Mutations in a minibinder against RecX

The target is the regulatory protein RecX from Candidatus Amoebophilus.

Target sequence: MRSSETYLIAKQKLSDYCSYQERSKAEVLSKLQTYKNLSPAEVEQIIQELIAENFLNEKRYIAAFVHGKFSIKKWGKLKIHHVLTSKHIASQLIQQALSEIPDEVYQQTIQDLIQKKLATLKTPINAAIQKKVVNYLLQKGYEYELIRENLQAILQQEKL

Starting binder sequence: MSEKELTIEEAREKLEELRGILKEKQEKGKPIDKSELIKRYDKFLSGLFSIIEKEEDSDKYEEAARIFTEAHKIFYALLQ

Predicted complex (target, then binder):
């Protein structure tokens, strides 16, 4: 079982690696592959120990990613899903995490982004300005139908 | 960089192709090469966004924007 001190060293290093920030299973695996004296069975055992000891948790990684991208960077669900898919995270786990964003919070974020973008573009608001706002939110990964509905609602509110 | 500019007609055709692939996956359980699908998805979305940025006809613009959102949904279903 113990091929060497390498197992214990790797386990400690990867525990530290996970403690620094949330890590995906793929990131941990990639780091473990730099150790030459570990068998595939030992690699899997270290991963299972990290999971059991709560150093590694894929759902916690996804939740941290979603929080950082949605709450801070203001990415829409489409972009978050796309990027996490590129990281080989199962779509079911991504959808579960995104479903935890309350609909009211998501709609309010869209409205806030529209209002901020309009203010940056310096009125008056014409068709060209509206298109720039829609394209900006599409690029951030928001759904066209939600953007259009919220933009129209904001424009009606700004009429008397 | 795409060498060819995607047209709205081609985008419509590619969307229908994607719907057909999804239907076959759901009905027949055909395996999907996920790595290749992701590359096709990235290329298609980039081309669609180029249409969206350049399109001056409001009906075609709205169609391209709707295809952009729908393509995301189909690719997510294909990648499950």
């Amino acid at each position: 079982m113990r091929s060497s001190e390498t197992y214990l060293i790797a386990k400690q290093k990867l525990s530290d690696y996970c403690s620094y920030q949330e890590r995906s299973k793929a990131e941990v695996l990639s780091k473990l592959q730099t150790y030459k004296n570990l068998s595939p069975a030992e690699v899997e055992q270290i991963i299972q120990e990290l999971i059991a000891e709560n150093f590694l948790n894929e759902k916690r990684y996804i939740a941290a990613f979603v929080h950082g991208k949605f709450s801070i960077k203001k990415w829409g669900k489409l972009k978050i899903h796309h990027v996490l898919t590129s990281k080989h995270i199962a779509s079911q786990l991504i959808q579960q995490a995104l479903s935890e964003i309350p609909d009211e919070v998501y709609q309010q974020t869209i409205q806030d982004l529209i209002q901020k973008k309009l203010a940056t573009l310096k009125t008056p608001i014409n068709a060209a300005i509206q298109k720039k706002v829609v394209n900006y939110l599409l690029q951030k990964g928001y759904e066209y139908e939600l953007i259009r509905e919220n933009l129209q609602a904001i424009l009606q509110q700004e009429k008397l | 960089m795409s060498e060819k500019e995607l047209t709205i007609e081609e985008a419509r055709e590619k969307l229908e192709e994607l719907r057909g692939i999804l239907k076959e996956k759901q009905e027949k359980g055909k395996p999907i090469d996920k790595s290749e699908l992701i590359k096709r998805y990235d290329k298609f979305l980039s081309g669609l966004f180029s249409i969206i940025e350049k399109e001056e006809d409001s009906d075609k613009y709205e169609e391209a924007a709707r295809i952009f959102t729908e393509a995301h949904k189909i690719f997510y279903a294909l990648l499950q």

All structures and effects on binding below are a computational model's plausible estimates, and none has been measured.

1. D42L, in binder helix 2, is predicted to be severely damaging. Asp42 hydrogen bonds to His82 of the target, and with leucine no reliable complex emerges. Leucine is similar in size but cannot hydrogen bond through its side chain, which suggests that a polar partner matters here. The starting design remains the template.

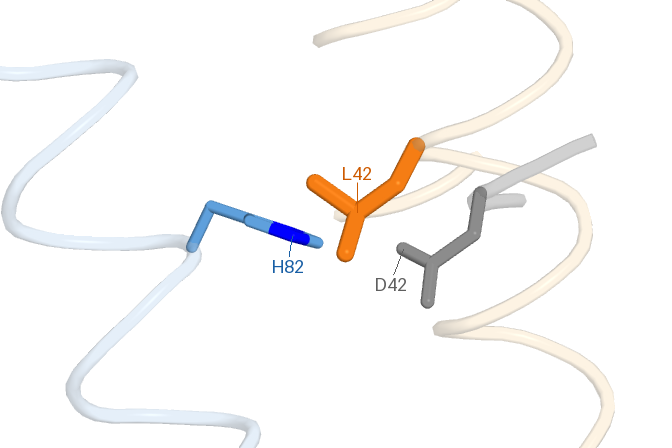
D42L beside target His82, with the old side chain in gray, the new one in orange and the target residue in blue. In every panel, a dashed line is a polar contact in that particular model; the text counts only contacts that most of the models share.

2. With E56A, the modelled interaction gets much weaker. Glu56, in the loop between binder helices 2 and 3, only grazes target Lys131, yet the alanine variant has no dependable placement. So light a contact hardly explains this, although a negative charge near the lysine may help.

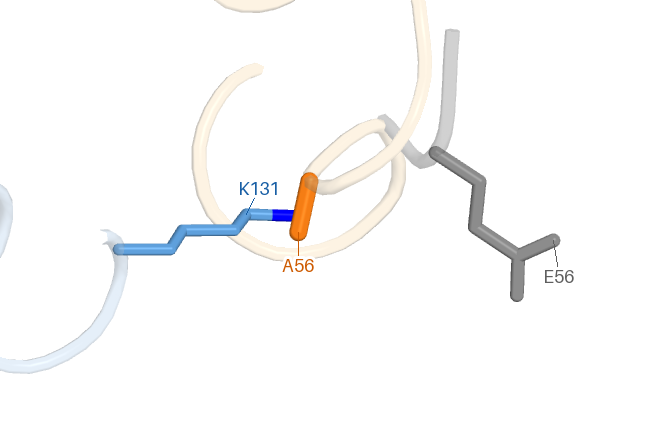
E56A near target Lys131, overlaid on the template's pose.

3. F49Q/I52D is predicted to be highly damaging. In binder helix 2, Phe49 rests against target Gln139 and Ile52 against Leu138. Once both are polar, the binder's position becomes uncertain. Lost hydrophobic packing is a likely cause, but this step cannot apportion it between the mutations.

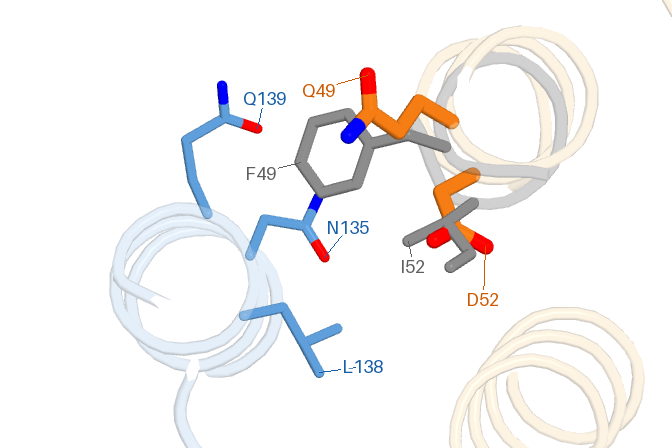
F49Q/I52D overlaid on the template's pose, with target Asn135, Leu138 and Gln139.

4. Y61F, in binder helix 3, is predicted to be tolerated, with no clear gain. Tyr61 lies against target Lys131 and hydrogen bonds to Asn135. Phenylalanine gives up that bond, keeps Lys131 and reaches Val134, while binder Ile52 picks up Asn135 and Leu79 loses Thr85. The hydroxyl thus appears dispensable. The template keeps tyrosine.

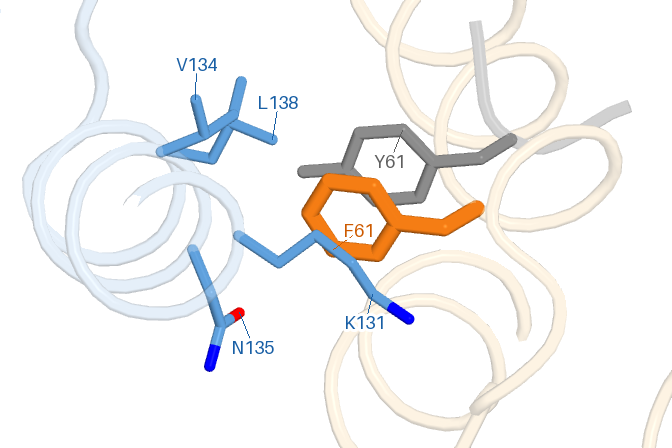
Y61F among target Lys131, Val134, Asn135 and Leu138.

5. F49E/E56Y makes the modelled interaction weaker. The binder loses the ring that meets target Gln139 and the acid near Lys131, and no trustworthy arrangement is found. Both positions were changed in earlier unfavorable variants, and either could be responsible.

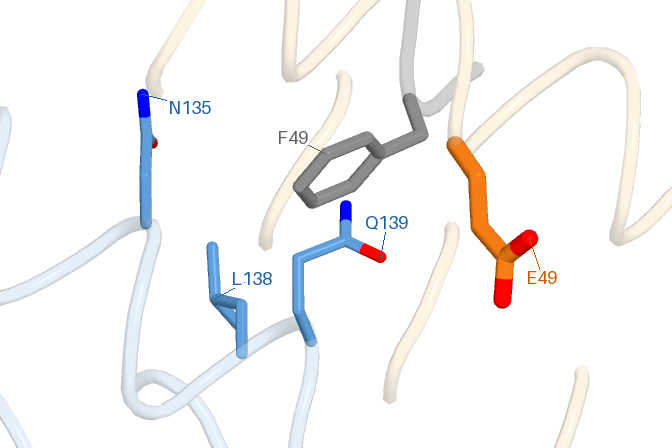
F49E with target Asn135, Leu138 and Gln139.

6. D42L/Y61E is predicted to be very damaging. It removes the binder side chains that bond to target His82 and Asn135, and the complex is left poorly defined. Because D42L has a comparable effect alone, the step says little about glutamate at position 61.

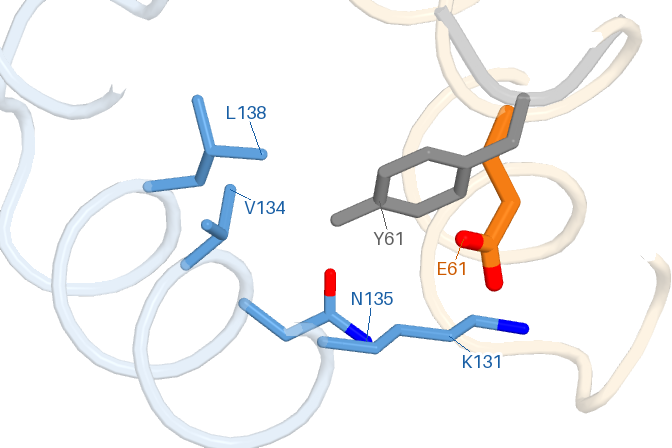
Y61E overlaid on the template's pose, with target Lys131, Val134, Asn135 and Leu138.

7. Y76R, late in binder helix 3, weakens the modelled interaction. Tyr76 sits against target Leu78 and His81 and hydrogen bonds to the Leu78 backbone. Arginine yields no convincing placement, probably because a flexible, charged chain replaces the flat ring poorly in this lysine-rich stretch of the target.

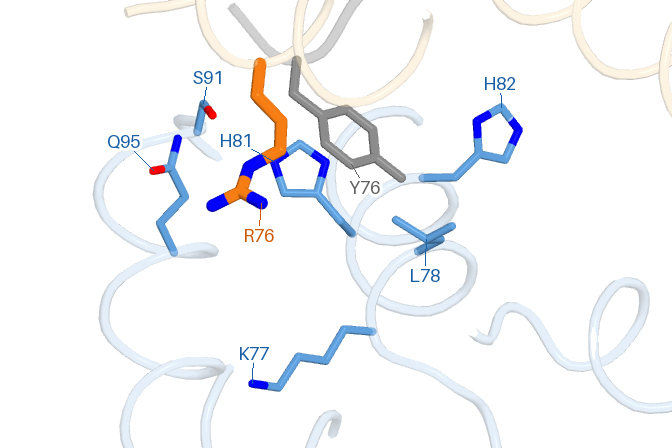
Y76R with target Lys77, Leu78, His81, His82, Ser91 and Gln95.

8. With E10Q/K73R, the modelled interaction gets stronger. Position 10, in binder helix 1, has no lasting target contact before or after. In helix 3, Lys73 has none either, whereas Arg73 brushes target Glu143. Binder Arg66 also loses its close approach to the like-charged Arg148, and Leu79 loses Thr85. Better charge matching may contribute, but neither mutation is tested alone. Both enter the template.

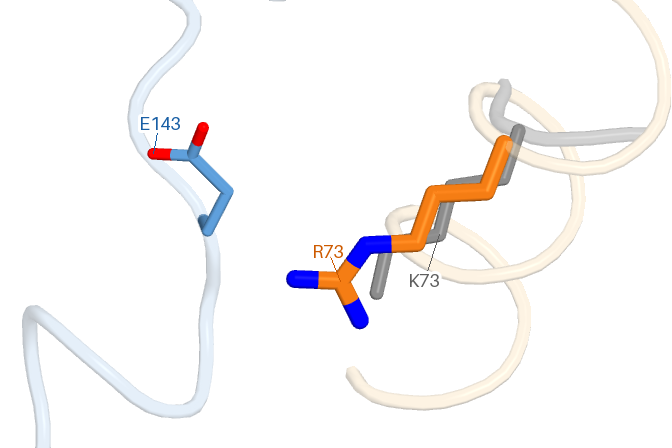
K73R beside target Glu143.

9. H72Y, in binder helix 3, is predicted to be strongly damaging. Tyrosine touches target Leu78 as histidine does, but the nearby binder Tyr76 loses its packing and backbone hydrogen bond there and engages Gln95 instead. Binder Leu79 regains Thr85, while Tyr61 stops packing against Asn135. The larger ring seems to displace Tyr76 from a better position.

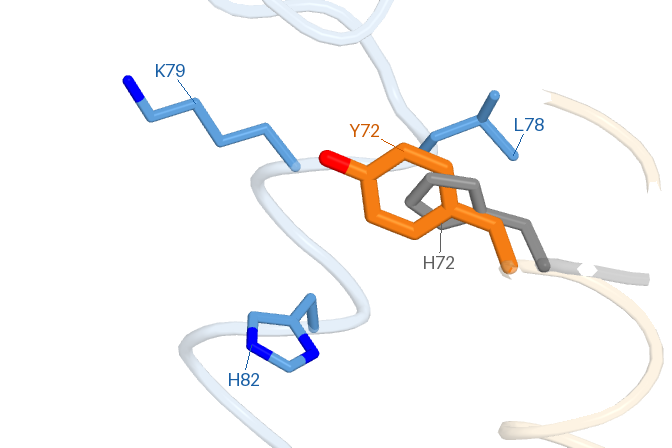
H72Y with target Leu78, Lys79 and His82.

10. E55D, in the binder loop after helix 2, leaves the modelled interaction far weaker. Glu55 makes a backbone hydrogen bond with target Lys131, and the aspartate variant cannot be placed reliably. The charge is preserved, so the cause is unclear, though the shorter side chain may alter the loop's shape.

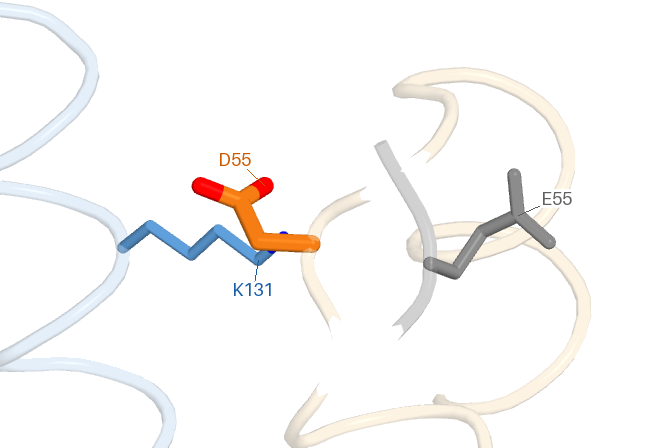
E55D near target Lys131, overlaid on the template's pose.

11. L15M, in binder helix 1, is predicted to be advantageous. Neither residue makes steady contact with the target. Elsewhere, binder Phe49 gains contact with Asn135, and Gln80 loses its hydrogen bond to Gln95. The effect is presumably indirect, perhaps through the packing of the binder's own helices. Met15 joins the template.

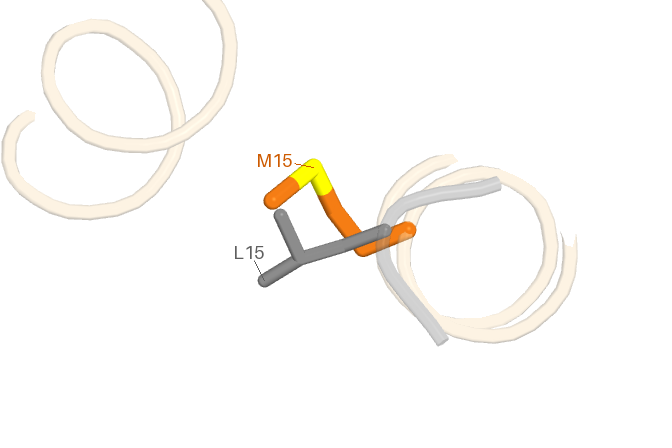
L15M, with no target residue near enough to show.

12. E56D leaves the modelled interaction essentially unchanged. Aspartate skims target Lys131 just as glutamate does. Together with step 2, this suggests that charge matters more than length at this loop position. The template retains Glu56.

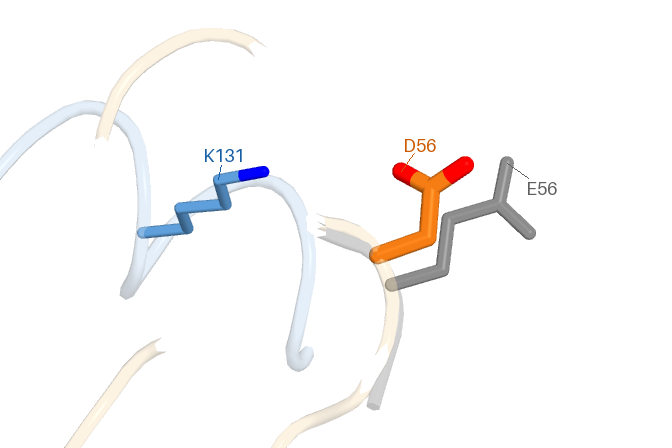
E56D near target Lys131.

13. R66W, in binder helix 3, is predicted to be tolerated. Tryptophan keeps arginine's contact with target Tyr144 and extends to Glu145, and binder Glu62 forms a salt bridge with Arg148. These additions bring no net gain, so the template keeps Arg66. Either large side chain apparently covers Tyr144 adequately.

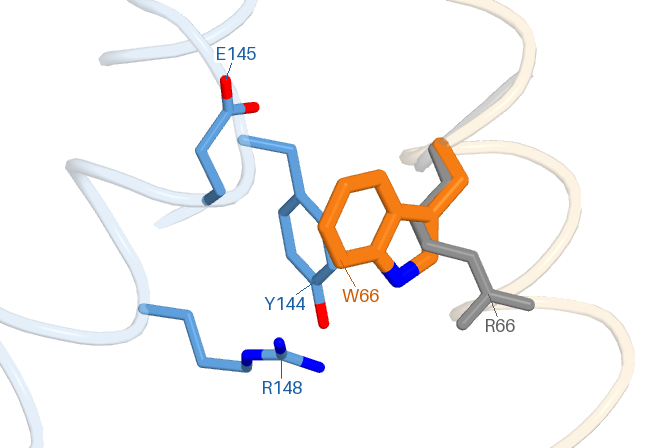
R66W with target Tyr144, Glu145 and Arg148.

14. For H72L, the prediction is severely damaging. Binder His72 lies against target Leu78, and although leucine might seem a natural partner, no credible complex results. With tyrosine also unfavorable, the site appears to need histidine's particular shape or polarity.

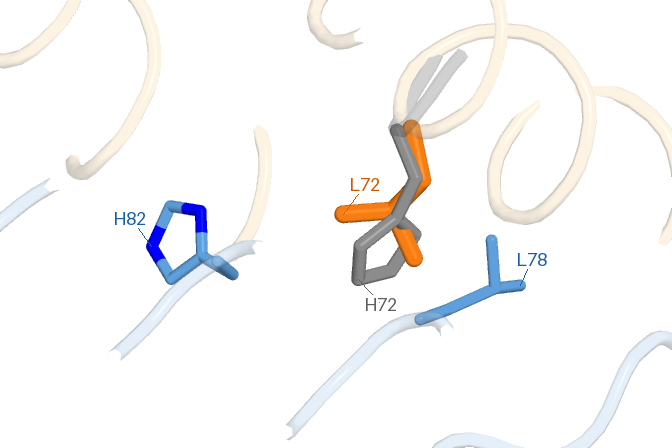
H72L with target Leu78 and His82.

15. I52E makes the modelled interaction much weaker. Binder Ile52 covers target Leu138, and with glutamate the binder has no well-defined position. Placing a charge against a hydrophobic side chain is probably costly, which also fits the result with aspartate in step 3.

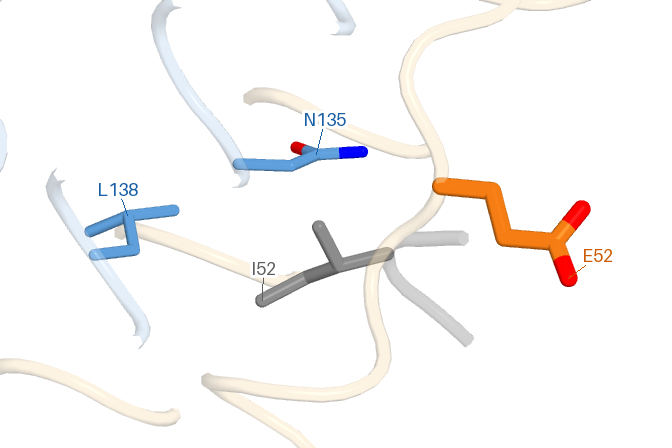
I52E overlaid on the template's pose, with target Asn135 and Leu138.

16. F49Y/E62W is predicted to be heavily damaging. Binder Tyr49 keeps target Gln139 and adds a hydrogen bond to it, but loses the contact Phe49 has with Asn135. In helix 3, Trp62 keeps the contact Glu62 has with Tyr144 and adds Val134, while Tyr61 bonds to the Lys131 backbone. These mostly added contacts do not explain the decline, and neither mutation can be singled out.

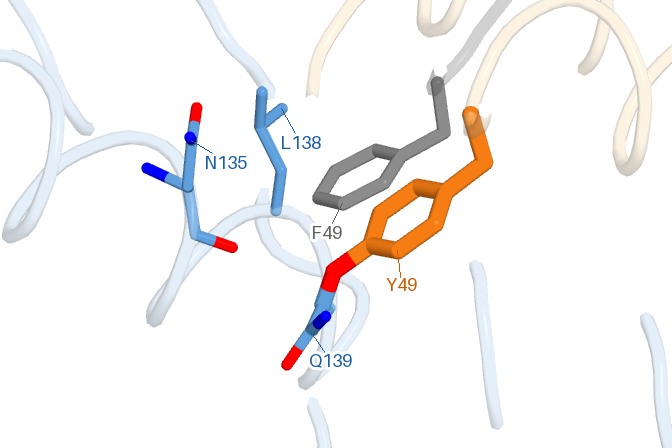
F49Y with target Asn135, Leu138 and Gln139.

17. Y41A, in binder helix 2, strengthens the modelled interaction. In the template, Tyr41 presses against target His82 and hydrogen bonds to it, whereas alanine only just reaches it. Removing the ring may give His82 room to settle against binder Asp42 and Tyr76. The mutation is carried forward.

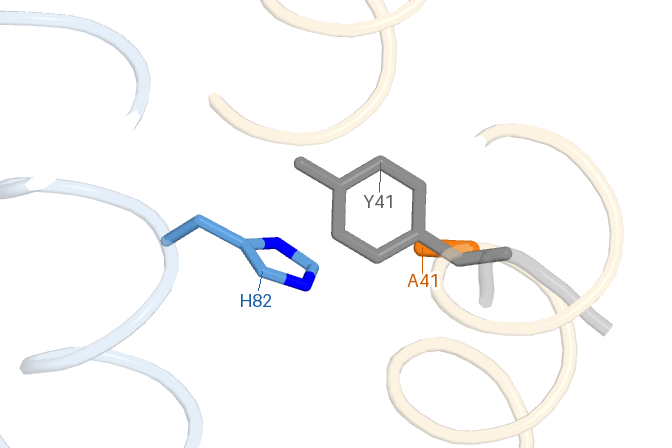
Y41A beside target His82.

The best design carries E10Q/L15M/Y41A/K73R. Its modelled interaction is much stronger than that of the starting design, and its interface is predicted with confidence.

Final binder sequence: MSEKELTIEQAREKMEELRGILKEKQEKGKPIDKSELIKRADKFLSGLFSIIEKEEDSDKYEEAARIFTEAHRIFYALLQ

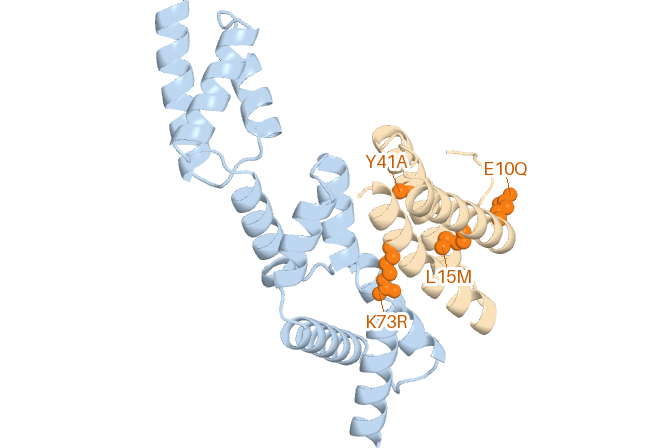
The final complex, with the target in pale blue, the binder in pale orange and the mutated side chains as orange spheres.

Around target Leu78, His81 and His82, the predictions favor a binder with Asp42 as a hydrogen bond partner for His82 and a small residue beside it at position 41. They also favor histidine at position 72 and tyrosine at 76, whose ring packs against this helix and whose hydroxyl can bond to its backbone. Leucine at 42, tyrosine or leucine at 72, and arginine at 76 are disfavored.

Along the target helix from Lys131 to Gln139, the predictions favor hydrophobic cover for Leu138, supplied by binder Phe49, Ile52 and Phe68. A negative charge at 52 should be avoided. Phenylalanine is the safest choice at 49, although that position was never changed alone. Position 61 accepts tyrosine or phenylalanine, and the loop near Lys131 does best with glutamate at 55 and either acid at 56.

At target Glu143, Tyr144 and Glu145, binder Thr69 hydrogen bonds to the Tyr144 backbone and Arg73 forms a salt bridge with Glu145, though neither contribution was isolated. Arginine and tryptophan serve equally at 66. Overall, the predictions favor preserving these matches of shape and charge and avoiding bulk added merely for extra contacts.